# Side-chain edits in a minibinder against OhrR

The starting design is a helical minibinder of 92 residues, modelled against the transcriptional regulator OhrR from Burkholderiales. Its first helix lies across the target and presents a row of mostly hydrophobic side chains. Helices 3 and 4 add further contacts, and acidic residues in and near the loop between them face a basic patch on OhrR. All structures and outcomes here are computed predictions, untested by experiment.

Target sequence: MATSNAPPPSSLDHKLCFQLYATSLKMTQLYKPMLSALNLTYPQYLVMVVLWEQEGLGIKDLAERLQQDSGSITPLVKRLEAEGYLLRSRDPRDERNRVLTLTDSGRQLRHAIVSVDQTIVDNCAVIGKEFEAMMEGLRKLNVQLGS

Starting binder: KNADNPFVIDFYLDSLFFMLSFTPAGRRAIRAAYRALRAGDLARAFEIILDALFDGDKDPEEDREGIRFNRRLFRNNADYRRIFAYHLRRYA

Computed backbone of the complex, before any changes:
Amino acid sequence: MATSNAPPPSSLDHKLCFQLYATSLKMTQLYKPMLSALNLTYPQYLVMVVLWEQEGLGIKDLAERLQQDSGSITPLVKRLEAEGYLLRSRDPRDERNRVLTLTDSGRQLRHAIVSVDQTIVDNCAVIGKEFEAMMEGLRKLNVQLGS
Amino acid sequence: KNADNPFVIDFYLDSLFFMLSFTPAGRRAIRAAYRALRAGDLARAFEIILDALFDGDKDPEEDREGIRFNRRLFRNNADYRRIFAYHLRRYA
Repeated sequence: MATSNAPPPSSLDHKLCFQLYATSLKMTQLYKPMLSALNLTYPQYLVMVVLWEQEGLGIKDLAERLQQDSGSITPLVKRLEAEGYLLRSRDPRDERNRVLTLTDSGRQLRHAIVSVDQTIVDNCAVIGKEFEAMMEGLRKLNVQLGS
Repeated sequence: KNADNPFVIDFYLDSLFFMLSFTPAGRRAIRAAYRALRAGDLARAFEIILDALFDGDKDPEEDREGIRFNRRLFRNNADYRRIFAYHLRRYA
């Protein structure tokens, strides 16, 4: 009589999910005081990062870059506009579309963000030489799991 | 997309409550929503917060998309409801 057991759930998969979850909470705590000093939340910071790379994006393009639904992006953009960091304008080629451009204040925030990025690198220094390998592994996993 | 992911929901909802906490009107909305939550009316608490987020805008279609997104998740995603209540208690 043959016994057949389903393989146990991989302990690596279970621990990986927990490690990602726990680490993201700790990273949020690390970012929070620095971003709060700039009147930003982490998702708003990510919006600004994309716009510092490329102005003139529509909401749907921005959402795609952030791997989010457009509906989740709208209130972040609205608040950033109200704070004076960006403007929503009509696309001159298609008036039904909005495009996002930075104000001078929005551009100036980029200078402060350099120090946020450096602080994150410094606080992750215990990872040391494994940092680049970790980032490549996360990139590959993200692609494998879909966007 | 990632919208149903509890980690994404957590960051997103924390961001919304943090943004509201910057203004007296937003803080009043948070307190009113908290009173509704304590009264057992999570749906009313949610609608109070949603109204505060989308009160007036020069692009009404974008507001409607954001409103539909949040209502869909609130109705259909138990993690969204749980995390919403968690952050509302934190910011109240």

Each design is compared with the parent sequence, meaning the best one up to that point.

## 1. F11Q

The binder bearing F11Q is predicted to stick to the target worse than the parent sequence. Phe11, in binder helix 1, rests against target Ser24 and Thr28, whereas the glutamine variant cannot be placed reliably. Losing hydrophobic surface is a plausible cause, and the edit is dropped.

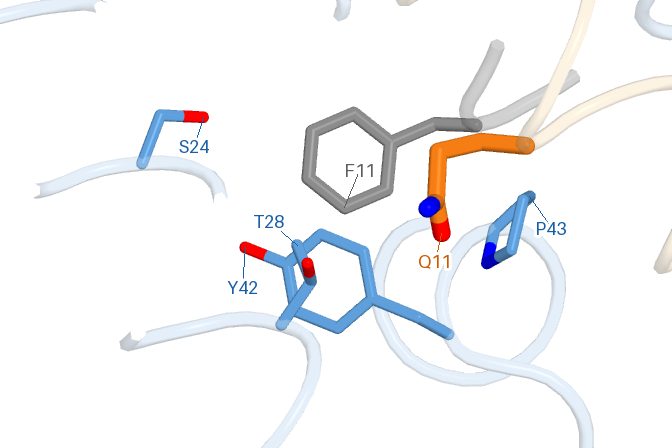
F11Q beside target Ser24, Thr28, Tyr42 and Pro43, with the old side chain gray, the new one orange and target residues blue. Each close-up shows one of several predicted models, with close polar atoms joined by dashes; the description keeps to bonds found in a majority of the models.

## 2. K1Q

Given K1Q, the binder is expected to bind much as before. Its N-terminal lysine only grazes target Asp69, and glutamine finds no lasting partner, so there seems little to lose. Lys1 stays.

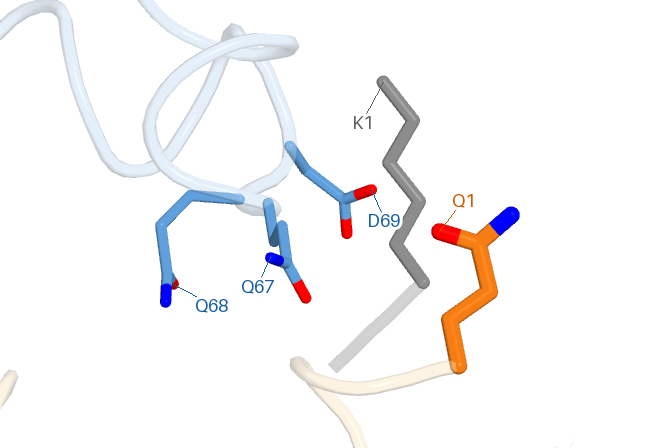
K1Q near target Gln67, Gln68 and Asp69.

## 3. F7A

F7A, in helix 1, disfavors predicted binding. Binder Phe7 lies against target Tyr21, and with alanine the binding arrangement becomes uncertain. A methyl group probably cannot replace the contact between two aromatic rings, so Phe7 is kept.

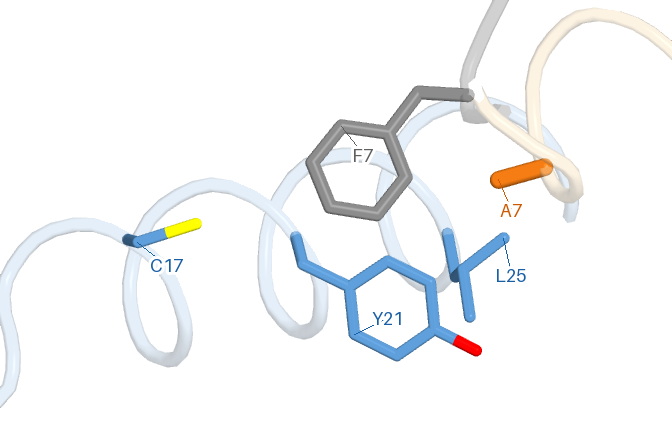
F7A with target Cys17, Tyr21 and Leu25.

## 4. L16K

With L16K, the modelled grip on the target is far worse. Leu16 of helix 1 covers target Pro75, while the lysine variant settles into no dependable position. The likely problem is the cost of burying a charge against the nonpolar proline ring. The parent sequence stands.

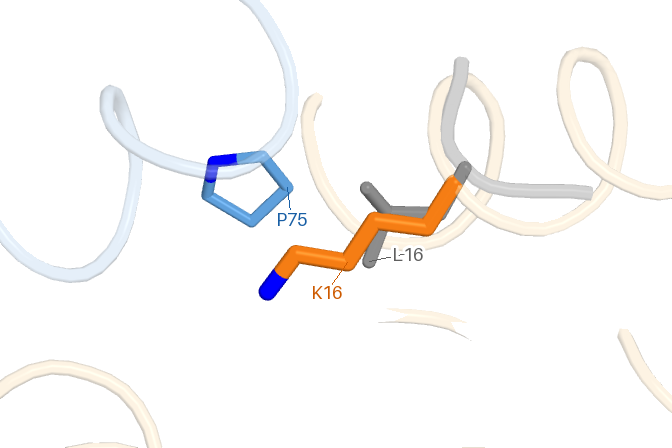
L16K opposite target Pro75.

## 5. F11I and P60D

The design bearing F11I and P60D is predicted to stick better than the parent sequence. Binder Ile11 remains against target Thr28 and trades Ser24 for Pro43. In the binder's acidic loop, Pro60 has no stable partner, but Asp60 forms a salt bridge with target Arg98, replacing the one from binder Asp59. The backbone of binder Glu62 also gains a hydrogen bond to target Thr74.

Isoleucine preserves hydrophobic character, and Asp60 may be better placed than its neighbor, but their contributions cannot be separated. Both edits are carried forward.

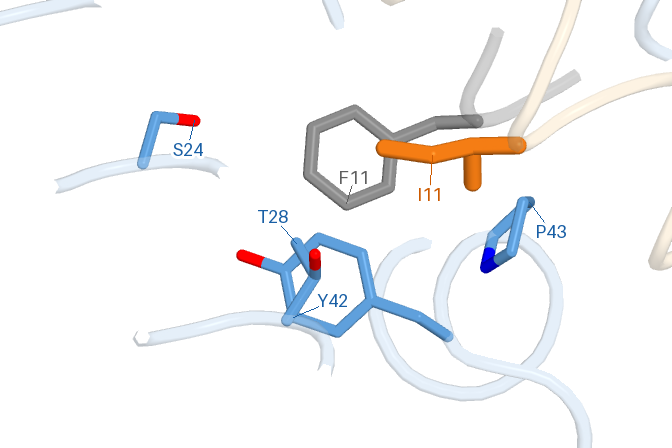
F11I among target Ser24, Thr28, Tyr42 and Pro43.

## 6. S15T

After S15T, the binder is expected to bind less readily. Ser15 in helix 1 fits against target Thr41 and Pro43 and hydrogen-bonds to Thr41. Threonine keeps the packing but loses the bond. Binder Ile11 also leaves target Thr28, and binder Asp14 loses its salt bridge to target Lys32. The added methyl may turn the hydroxyl away and nudge the helix. Ser15 stays.

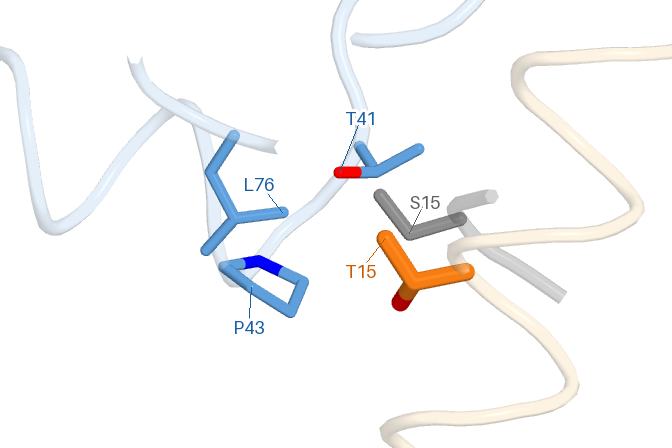
S15T with target Thr41, Pro43 and Leu76.

## 7. L16Y

L16Y, in helix 1, strongly favors binding in the prediction. Where leucine meets only target Pro75, tyrosine covers both Pro75 and Leu76 and hydrogen-bonds to the backbone of target Ser72. The ring appears to fill this largely nonpolar site more fully, without the charge that lysine brings.

Elsewhere, binder Lys1 and Ala3 settle against target Asp69, and binder Tyr12 reaches target Pro43. Binder Ile11 and Glu62 lose their respective contacts with target Thr28 and Thr74. This design becomes the parent sequence.

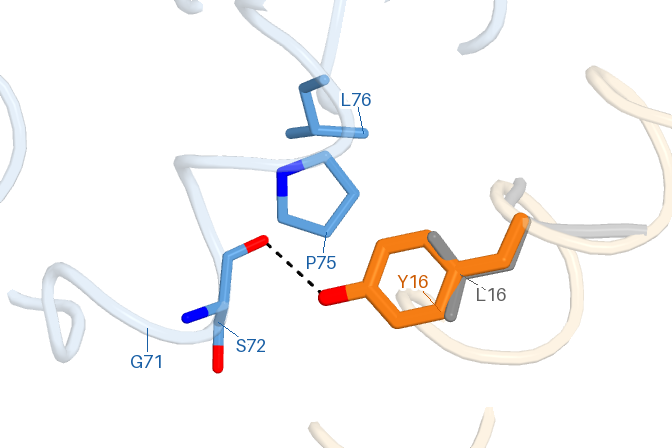
L16Y beside target Gly71, Ser72, Pro75 and Leu76.

## 8. K1Y and Y12T

With K1Y and Y12T, the computed grip is worse. Tyr12 in helix 1 nestles among target Pro43, Gln68, Ser72, Ile73 and Leu76, whereas threonine merely brushes Ser72. At the binder's N-terminus, tyrosine gives up lysine's salt bridge to target Glu64 and its contact with Asp69, lying instead along Gln67, Gln68 and Ser147.

Emptying the pocket around binder position 12 seems the likelier cause, though neither edit is tested alone. Both are dropped.

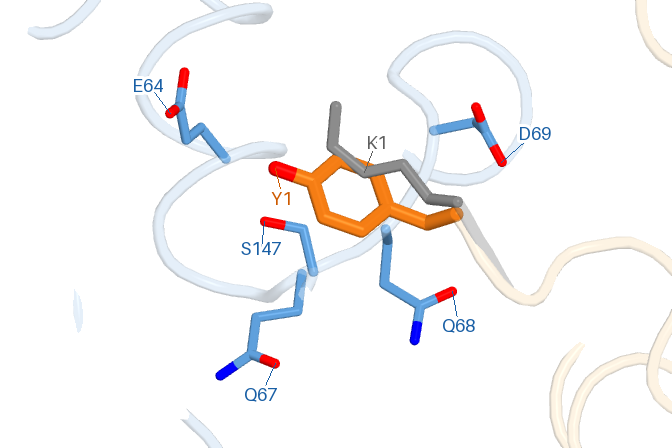
K1Y with target Glu64, Gln67, Gln68, Asp69 and Ser147.

## 9. D14E

The binder bearing D14E is predicted to stick about as well as the parent sequence. Either acid reaches from helix 1 to form a salt bridge with target Lys32, whose flexibility presumably absorbs the extra methylene. Asp14 is retained.

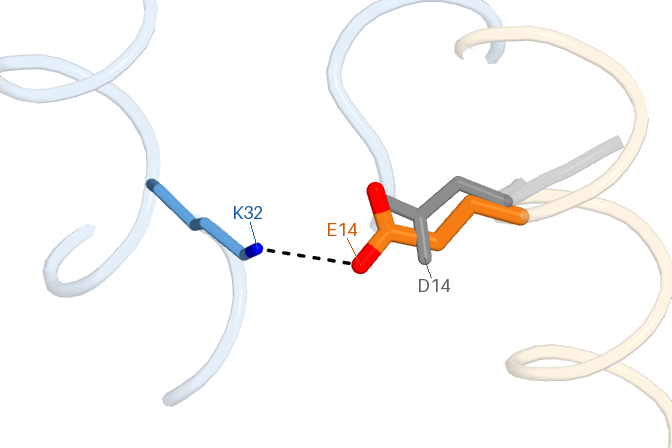
D14E opposite target Lys32.

## 10. L53E

Carrying L53E, the binder is expected to bind far less readily. Leu53 in helix 3 only skims target Lys78. The glutamate variant makes a hydrogen bond from its backbone to target Arg79, while binder Phe69 loses contact with target Ser72.

These small changes do not explain so large a drop. Leucine may support the binder's own fold in a way that a charged residue cannot. The edit is discarded.

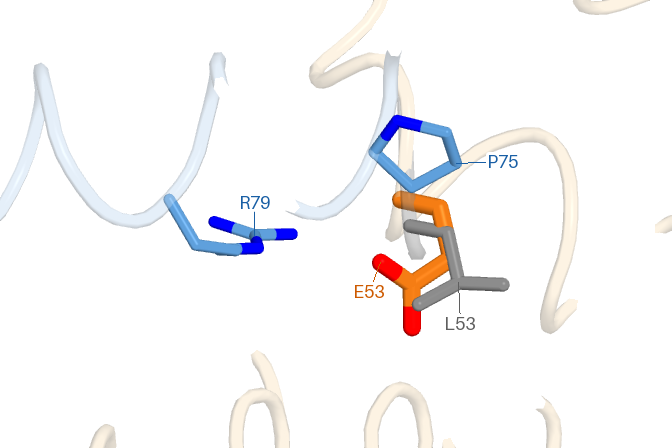
L53E near target Pro75 and Arg79.

## 11. M19Q

M19Q, in helix 1, has a roughly neutral influence on predicted binding. Methionine lies against target Gln44, Leu76 and Arg79. Glutamine keeps the Arg79 contact and hydrogen-bonds to Gln44 and the backbone of target Pro75. The polar bonds seem to offset the lost packing, and Met19 stays.

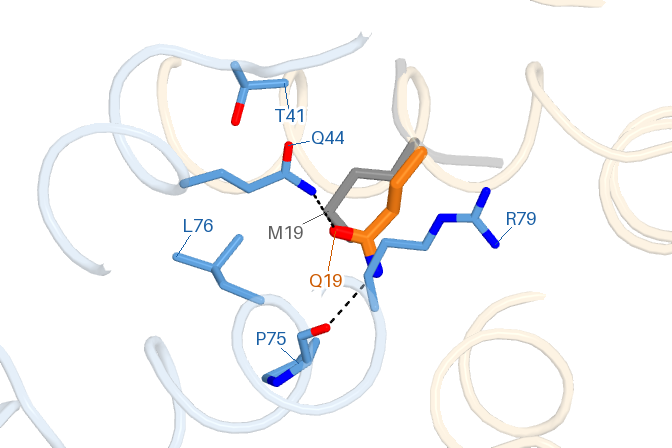
M19Q among target Thr41, Gln44, Pro75, Leu76 and Arg79.

## 12. F18Q

With F18Q, the modelled binder grips the target better. Phe18 of helix 1 sits on two hydroxyl-bearing target residues, Ser36 and Thr41. Glutamine still touches Thr41 and now hydrogen-bonds to Ser36, suggesting that an amide suits this polar surface better than a phenyl ring.

Binder Phe22 also gains contact with target Leu40 and Thr41, and the backbone of binder Leu53 bonds to target Arg79, although binder Ile11 leaves target Pro43. F18Q joins the parent sequence.

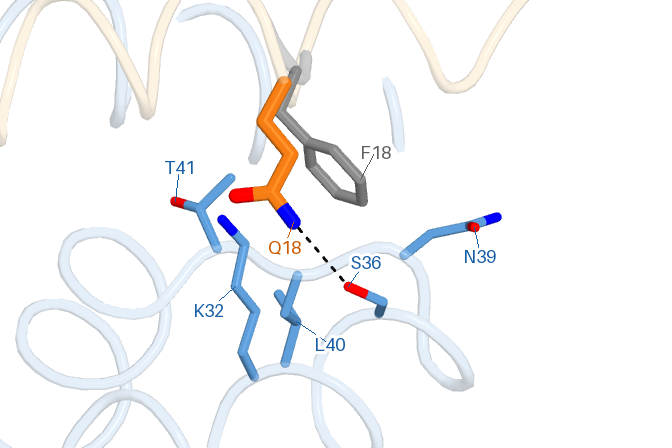
F18Q with target Lys32, Ser36, Asn39, Leu40 and Thr41.

## 13. Y12F

The design bearing Y12F is predicted to hold on about as well as the parent sequence. Phenylalanine loses target Pro43 but still reaches from helix 1 to Gln68, Ser72, Ile73 and Leu76. The ring, which threonine lacks, therefore seems to matter more than the hydroxyl. Tyr12 remains.

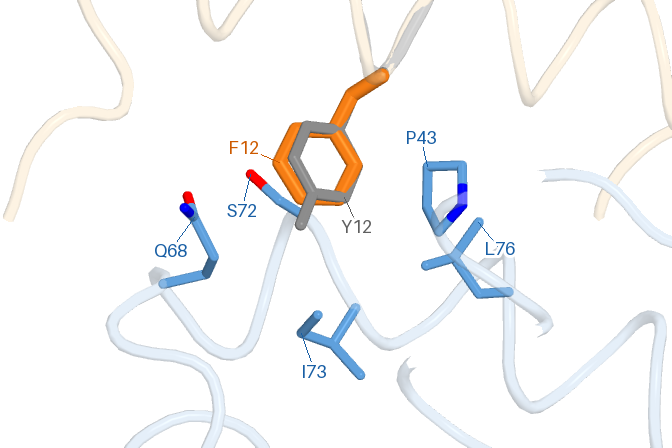
Y12F among target Pro43, Gln68, Ser72, Ile73 and Leu76.

## 14. Y16F and D63N

Given Y16F and D63N, the binder is expected to bind much as before. Binder Phe16 still covers target Pro75 and Leu76, without the hydrogen bond to Ser72. In helix 4, Asp63's salt bridges to target Lys78 and Arg88 give way to a hydrogen bond from Asn63 to Arg88. Meanwhile, binder Asp55 replaces Asp57 as a partner for target Lys78.

Unless the edits cancel each other, the ring probably supplies most of the benefit at position 16, and the binder's acids can cover for one another. Neither edit is kept.

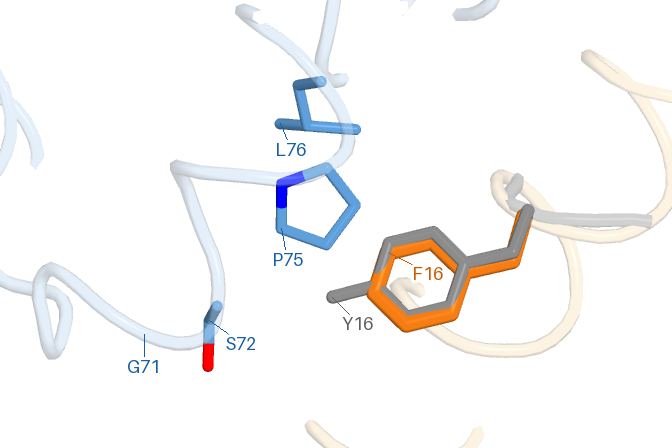
Y16F beside target Gly71, Ser72, Pro75 and Leu76.

## 15. L53Y

L53Y, in helix 3, disfavors computed binding. Tyrosine reaches target Pro75, but the backbone hydrogen bond to target Arg79 disappears. So do the salt bridges from binder Asp55 to target Arg79 and from binder Asp57 to target Lys78. The bulky ring may displace the adjoining loop, consistent with a structural role for Leu53, which stays.

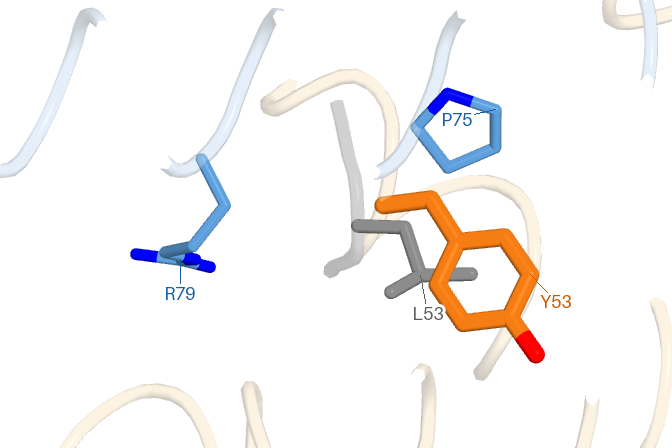
L53Y near target Pro75 and Arg79.

## 16. G66A

With G66A, the predicted grip is about the same. Gly66 in helix 4 hardly reaches target Gly71 and Thr74, while alanine rests against both. There appears to be room for a methyl group but little reward for it, so the parent sequence is unchanged.

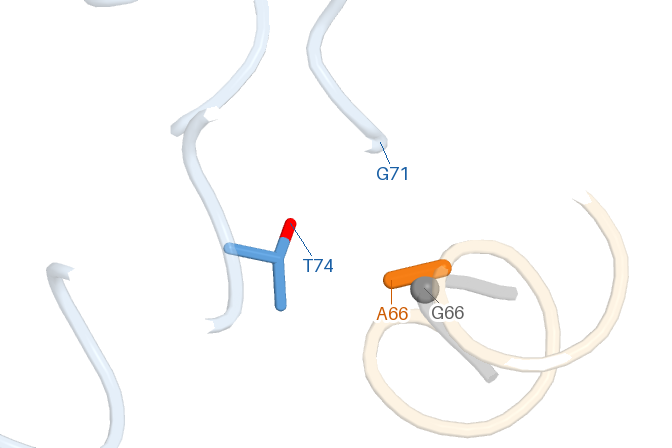
G66A opposite target Gly71 and Thr74.

## The resulting binder

The overall best is design 12, which carries F11I, L16Y, F18Q and P60D. It is predicted to bind far better than the start, and its interface is modelled with confidence.

Final binder: KNADNPFVIDIYLDSYFQMLSFTPAGRRAIRAAYRALRAGDLARAFEIILDALFDGDKDDEEDREGIRFNRRLFRNNADYRRIFAYHLRRYA

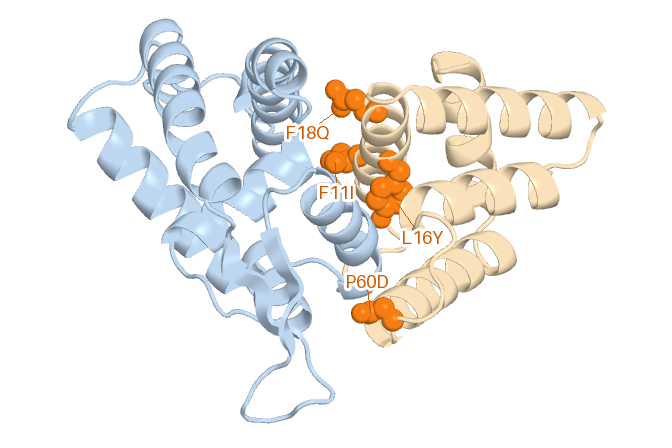
The whole final complex, with the target pale blue, the binder pale orange and side chains that differ from the start as orange spheres.

## What OhrR wants from a binder

The predictions favor an interface built on binder helix 1, with aromatic rings at positions 12 and 16 against the target surface from Ser72 to Leu76. Tyrosine at 16 gives the largest gain, and phenylalanine appears tolerated at either site. Binder Phe7 is worth keeping against target Tyr21. Binder position 11 seems to prefer a hydrophobic residue, although Ile11 ends with no steady target contact.

Where the target offers hydroxyls, the predictions favor well-fitted polar partners: binder Ser15 for target Thr41, and binder Gln18 for target Ser36. Binder position 19 accepts methionine or glutamine, and position 14 takes either acid opposite target Lys32. The acids in the binder's loop and helix 4 complement target Lys78, Arg79, Arg88 and Arg98, with leucine preferred just upstream at binder position 53.

The changes to avoid, on these predictions, are above all lysine at 16 and glutamate at 53. Also disfavored are alanine at 7, glutamine at 11, threonine at 15, tyrosine at 53 and, probably, a small side chain at 12.